Student: The target is a DUF6894 domain-containing protein from the Rhizobium/Agrobacterium group: MQTYFLHLNFLREYVVDTDGVELPDLEAAKIEARETIRELAAEYIKMGKPLTLWSIRICDADDRLLAEVASAEALHEVIAPVFNGPRGPDSHV

The starting antibody Fv, numbered sequentially along each chain, heavy (HC) and light (LC), is: VH: QVQLVQSGAEVKKPGASVKVSCKASGYILSFLPTHWVRQAPGQGLEWMGRIRPRYGDTKYAPRLQDRVTMTRDTSTSTVYMELSSLRSEDTAVYYCARPVLGPNPGMAVWGQGTTVTVSS VL: DVVMTQSPLSLPVTLGQPASISCKSSQSLLRSRGNYLLNWFQQRPGQSPRRLIYKVSDRDSGVPDRFSGSGSGTDFTLKISRVEAEDVGVYYCMQSLRMLKTFGQGTRLEIK

Structure prediction before any mutation:
Amino acid sequence: MQTYFLHLNFLREYVVDTDGVELPDLEAAKIEARETIRELAAEYIKMGKPLTLWSIRICDADDRLLAEVASAEALHEVIAPVFNGPRGPDSHV
Amino acid sequence: QVQLVQSGAEVKKPGASVKVSCKASGYILSFLPTHWVRQAPGQGLEWMGRIRPRYGDTKYAPRLQDRVTMTRDTSTSTVYMELSSLRSEDTAVYYCARPVLGPNPGMAVWGQGTTVTVSS
Amino acid sequence: DVVMTQSPLSLPVTLGQPASISCKSSQSLLRSRGNYLLNWFQQRPGQSPRRLIYKVSDRDSGVPDRFSGSGSGTDFTLKISRVEAEDVGVYYCMQSLRMLKTFGQGTRLEIK
């Protein structure tokens, strides 16, 4: 178990995670970040508002960047077929 | 827009416990914390702790951690703060506060406050 | 614990004149990328606190532009360019860098 800090990187705002979350490893932290992006996106879709979250930055306690999970990549996994239209089959998983 | 509505005023005797509720109207992002802050009469603001509804995890101010318990009921969008072994110095207004949906962090929205009076 | 110290604690001001409130922290409030986690709150008589400013200088929605924040490191300032009657109340700074959030003692603004 290690503490990971999942900062929200919005278009015009950086929301610092001062609490962190205990997770087994960095791959678990990336999964949590993807789930958080999808949860936030679902609420923005329900409200008809543009999502301005660019990414979640995963840091350790020393503020060292360990990974950055882009909103585009997290959402591409679940909605790509709708937006990829005639451009083809890059909508996998 | 989110509003936080707290339970009503309470009068308690020393040694009792009090449980204050904070219900959110509108959608909240459950992975973001709800904070509790108190203010004794004529005094400043004291952070008591926070709970994140998604995880149920809590962090408490060290001065209070042996007497405070925060819980949530996700089905009603309600968080609770319980303070036990009450003393006269616990007389205060108790506030909940949280971020709104979007990039505005921290204590953007505050409840109306709950007055707790501890008297012998 | 990060100690937040405000000055002055009492601030009588003539209507229409500027006001300035200092807040000092016992340690740097820098998180990353030049972001300092310092907030300002206003509490009008008989009301809940209201956040005015976060991240040193970012005004919340609906906060008049006569309120401005500045500072870095450990030294921060809230300014009101022209005090109005509705500005009466107590102003608090708060650091949110650490898990344990701490407030300044408050500055009571009064019209003289």

Tutor: All structures and binding effects here are predicted, not measured.

Student: The first trial is HC F31M+P105E. HC Phe31 rests against target Thr36 and Glu39, and Pro105 against target Val15. Would the variant be preferred over the start?

Tutor: No; neither is predicted to bind better. Met31 contacts target Leu8 and Thr36, Glu105 only grazes the surface, and LC Arg31 loses target His7 and Asp63. The start remains the current lead.

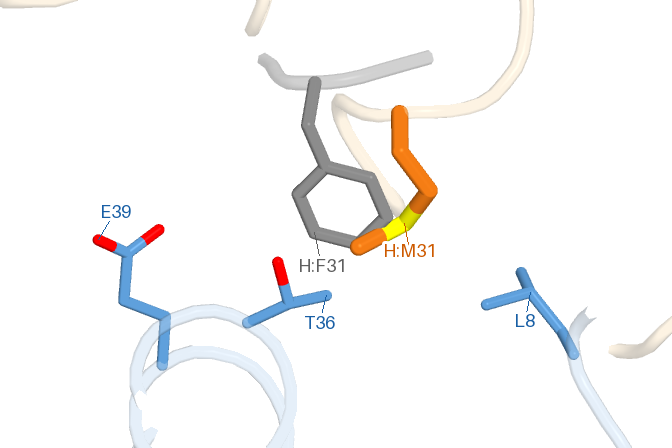
HC F31M beside target Leu8, Thr36 and Glu39, with the old side chain gray, the new orange and target residues blue. Each close-up shows one of several predicted models, with close polar atoms joined by dashes; only those that persist from model to model count as bonds in the text.

Student: HC Tyr55 hydrogen-bonds to target Glu32; LC Met99 skims target Asp19. HC Y55W + LC M99L would impair recognition. True?

Tutor: Not true; predicted recognition stays steady. Trp55 keeps that bond and contacts target Val21, while Leu99 meets Asp19. These conservative substitutions seem merely tolerated and aren't kept.

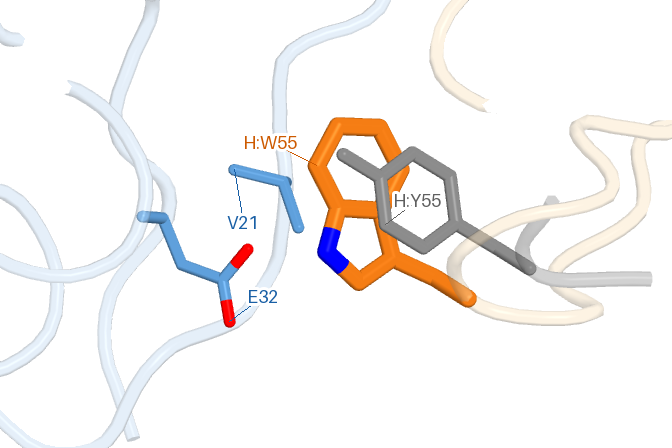
HC Y55W with target Val21 and Glu32.

Student: HC Gly102 brushes target Phe10 and Tyr44; HC Gly106 has no stable partner. Would HC G102L+G106R compromise the hold?

Tutor: Unlikely; it is predicted to tighten. Leu102 lies against the target's helical Glu43, Tyr44 and Met47, and Arg106 forms a salt bridge with target Glu13. Added nonpolar burial and charge pairing may both contribute. This becomes the current lead.

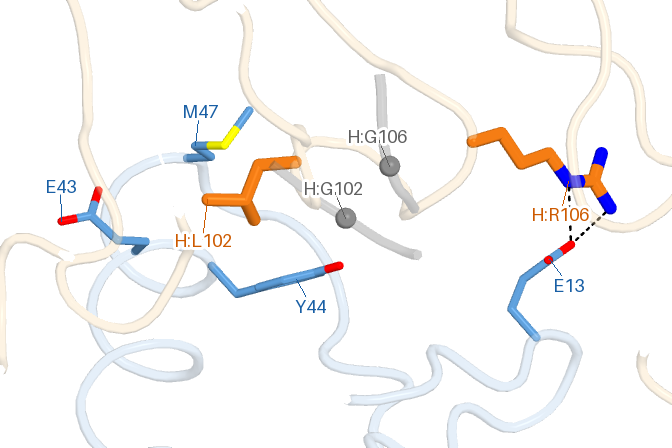
HC G102L+G106R with target Glu13, Glu43, Tyr44 and Met47.

Student: HC Arg52 hydrogen-bonds to the target's Gly20 backbone, and HC Pro103 now touches target Met47. How would you classify HC R52Y+P103R?

Tutor: Strongly affinity-reducing, by prediction. Tyr52 trades the bond for contact with target Val21, and Arg103 approaches target Lys49. The lost bond and like-charge repulsion are plausible causes.

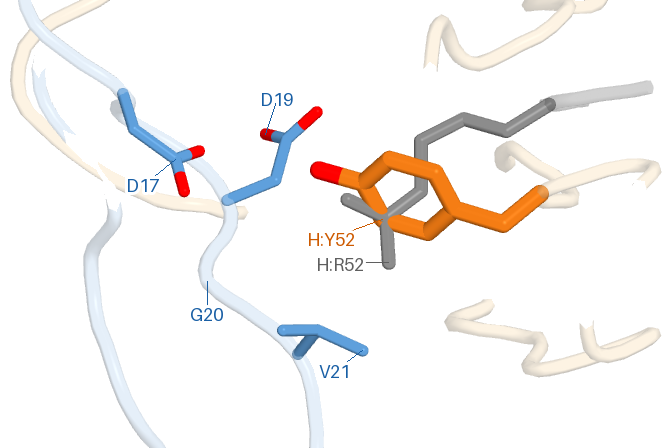
HC R52Y with target Gly20 and Val21.

Student: HC Phe31 contacts target Thr36 and Glu39; HC Tyr55 contacts target Val21 and Glu32. Would HC F31Q+Y55K be preferred?

Tutor: No, the current lead is predicted to bind better. Gln31 retains only Thr36, and Lys55 salt-bridges Glu32. The charge pair apparently cannot replace the packing of two aromatic rings.

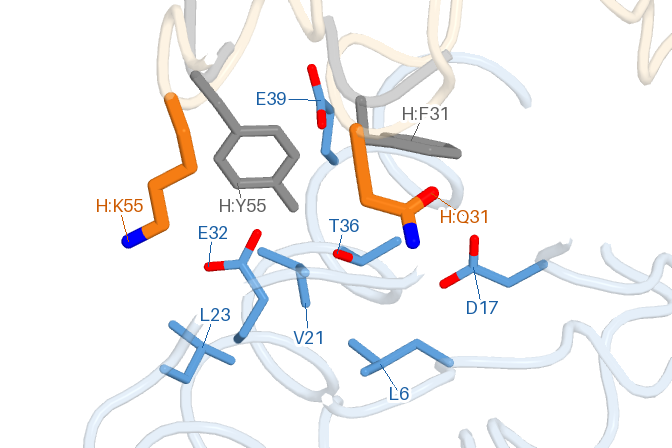
HC F31Q+Y55K with target Val21, Glu32, Thr36 and Glu39.

Student: HC Arg50 and Arg106 pair with target Asp19 and Glu13, respectively. Is it true that HC R50Y+R106S would impair recognition?

Tutor: True, as modelled. Tyr50 hydrogen-bonds to Asp19, but Ser106 finds no lasting partner. Giving up two salt bridges to this acidic surface probably matters.

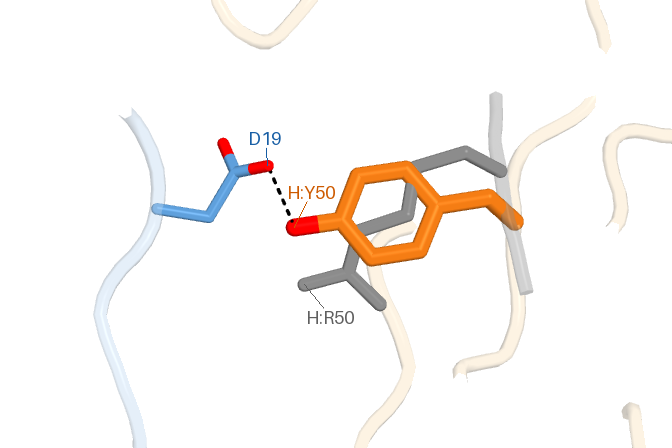
HC R50Y with target Asp19.

Student: LC Arg31 now only skims the target around His7 and Val16, while LC Leu37 rests on that valine. Would LC R31W+L37Y compromise the hold?

Tutor: Unlikely; the predicted hold stays about the same. Trp31 spreads over target His7, Tyr14, Val16 and Asp63, and Tyr37 keeps Val16. Broader contact brings no evident advantage, so the current lead stands.

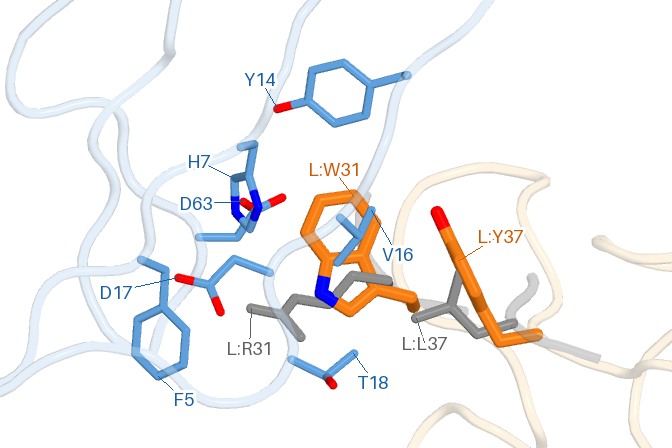
LC R31W+L37Y with target His7, Tyr14, Val16 and Asp63.

Student: Classify HC R52L+P103E, which replaces the arginine bonded to target Gly20 and the proline against target Met47.

Tutor: Affinity-reducing, in the prediction. Leu52 touches target Val21 without the backbone bond, Glu103 has no steady contact, and HC Arg50 loses its bridge to target Asp19. Either substitution could be responsible.

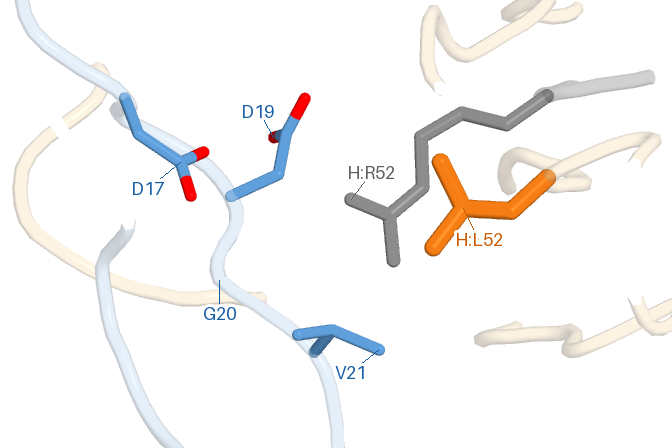
HC R52L with target Asp19, Gly20 and Val21.

Student: HC Arg54 bridges target Glu32 and Glu39 and hydrogen-bonds to Thr36; HC Leu102 covers target Glu43, Tyr44 and Met47. Would HC R54N+L102R be preferred?

Tutor: No, the current lead is predicted to bind far better. The variant cannot be placed reliably, so its contacts are unknown. Short, neutral asparagine presumably cannot span both glutamates, and arginine may suit the leucine's site poorly.

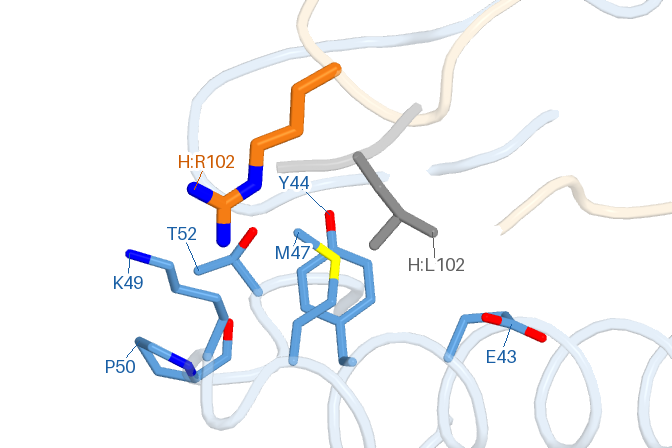
HC L102R laid onto the current lead's pose, near target Glu43, Tyr44, Met47 and Lys49.

Student: HC Arg50 pairs with target Asp19. HC Leu101 contacts target Val15 and Leu40, and its backbone bonds to target Tyr44. HC R50Y+L101W would impair recognition. True?

Tutor: True; predicted recognition falls sharply. No trustworthy binding arrangement emerges, so lost charge and crowding by tryptophan are only possible explanations.

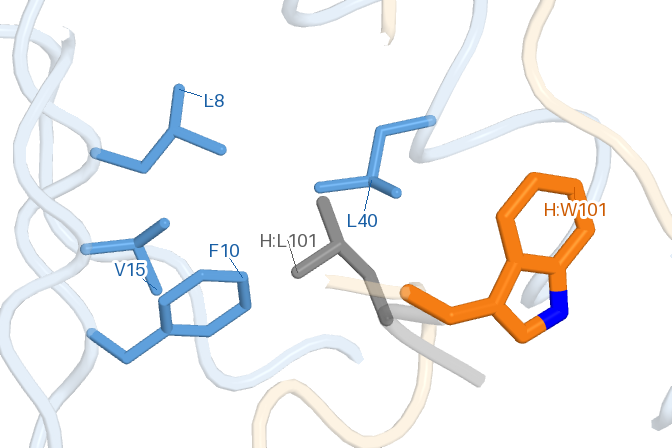
HC L101W overlaid on the current lead's pose, among target Leu8, Phe10, Val15 and Leu40.

Student: HC L101P + LC S32D changes that same leucine and a serine touching target Asp63. Would it compromise the hold?

Tutor: Yes, a weaker hold is expected. Pro101 keeps the backbone bond but packs against target Tyr44 and Met47, while HC Leu102 loses target Glu43 and Tyr44. LC Asp32 leaves Asp63. A reshaped loop and repulsion between acids could each contribute.

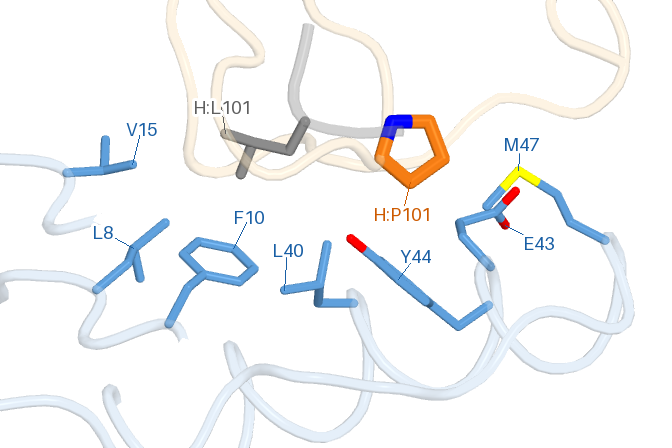
HC L101P with target Val15, Leu40, Tyr44 and Met47.

Student: HC Arg54 bridges target Glu32 and Glu39, whereas LC Arg33 sits near the like-charged target Arg57. Classify HC R54N + LC R33D.

Tutor: Predicted to be strongly affinity-reducing. There is no dependable pose to inspect, but losing Arg54's bridges may outweigh any relief from repulsion.

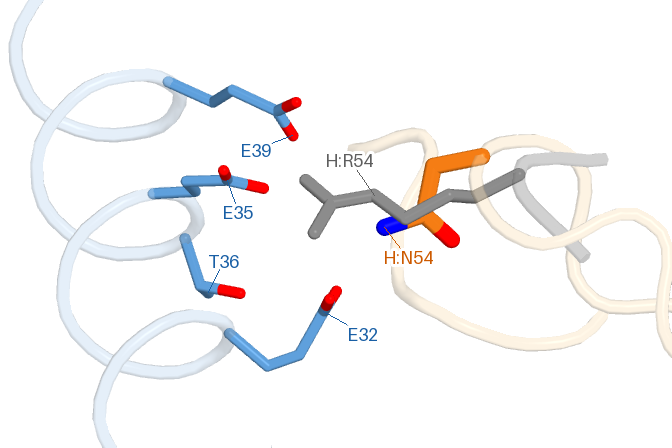
HC R54N with target Glu32, Glu35, Thr36 and Glu39.

Student: LC Arg31 grazes target His7 and Val16; LC framework residue Tyr54 hydrogen-bonds to target Glu13. Would LC R31Y+Y54T be preferred?

Tutor: Yes, it is predicted to bind better. Tyr31 settles against His7 and Val16 and hydrogen-bonds to the histidine, while Thr54 makes no stable contact. A ring that also bonds may suit this site, though neither substitution is tested alone. Both join the current lead.

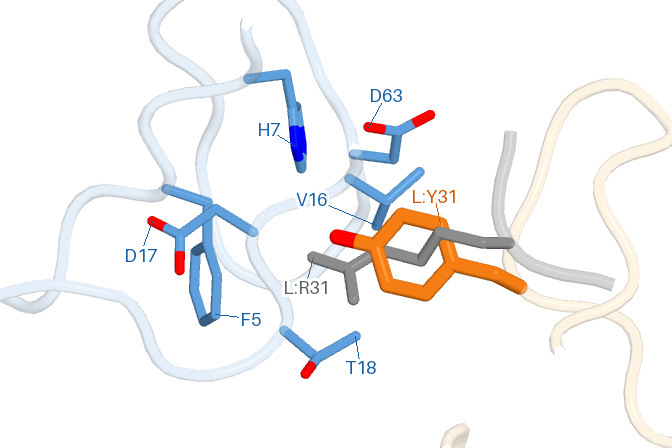
LC R31Y with target His7 and Val16.

Student: HC Ser30 bonds to target Glu39 through backbone and side chain; LC Asn35 brushes target Tyr14. HC S30T + LC N35Y would impair recognition. True?

Tutor: Not true; computed recognition holds steady. Thr30, which also has a hydroxyl, preserves the bonding, and Tyr35 leans on Tyr14 without evident benefit. Neither is adopted.

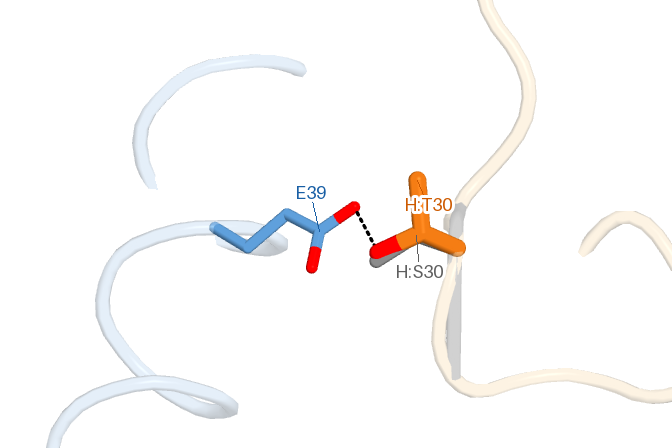
HC S30T with target Glu39.

Student: HC Arg54 engages target Glu32, Thr36 and Glu39, and HC Leu101's backbone bonds to target Tyr44. Would HC R54N+L101I compromise the hold?

Tutor: Yes, the modelled hold weakens. Asn54 manages only a hydrogen bond to Glu32. Ile101 contacts target Phe10 and Leu40 but loses the backbone bond. The new packing probably cannot offset the missing polar interactions.

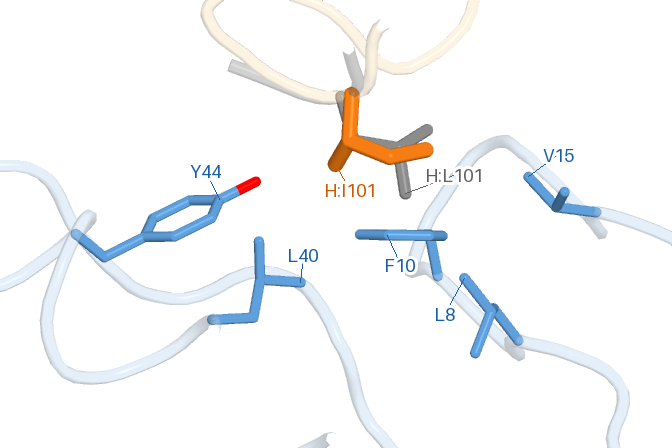
HC L101I with target Phe10, Leu40 and Tyr44.

Student: Which design is best overall?

Tutor: The one carrying HC G102L+G106R and LC R31Y+Y54T, predicted to bind far better than the start: VH: QVQLVQSGAEVKKPGASVKVSCKASGYILSFLPTHWVRQAPGQGLEWMGRIRPRYGDTKYAPRLQDRVTMTRDTSTSTVYMELSSLRSEDTAVYYCARPVLLPNPRMAVWGQGTTVTVSS VL: DVVMTQSPLSLPVTLGQPASISCKSSQSLLYSRGNYLLNWFQQRPGQSPRRLITKVSDRDSGVPDRFSGSGSGTDFTLKISRVEAEDVGVYYCMQSLRMLKTFGQGTRLEIK

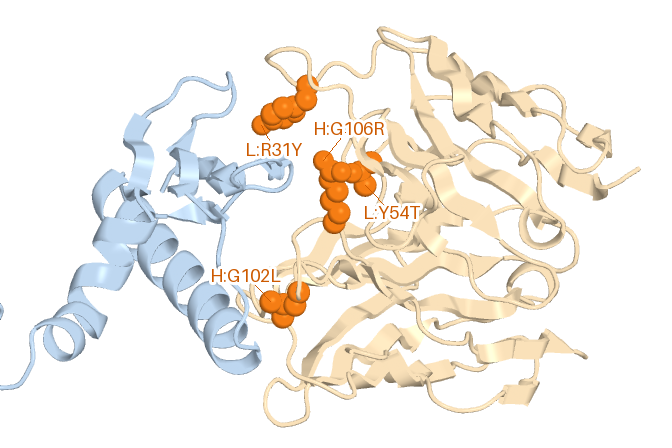
The final complex, with the target pale blue, the binder pale orange and substituted side chains as orange spheres.

Student: What does this target want from a binder?

Tutor: The predictions favor arginines facing its acids: HC Arg54 at target Glu32 and Glu39, HC Arg50 at Asp19 and HC Arg106 at Glu13, with HC Arg52 bonding to its Gly20 backbone. They favor leucines at HC 101 and 102 and proline at 103, near the target's Tyr44 helix. A hydrophobic residue suits HC 31, a small hydroxyl side chain suits HC 30, and hydrogen-bonding aromatics suit HC 55 and LC 31.

Because substitutions come in pairs, individual roles remain inferences. Still, the predictions argue against removing those arginines, putting charge at HC 102 or 103, reshaping HC Leu101, or counting on extra contact alone to improve a design.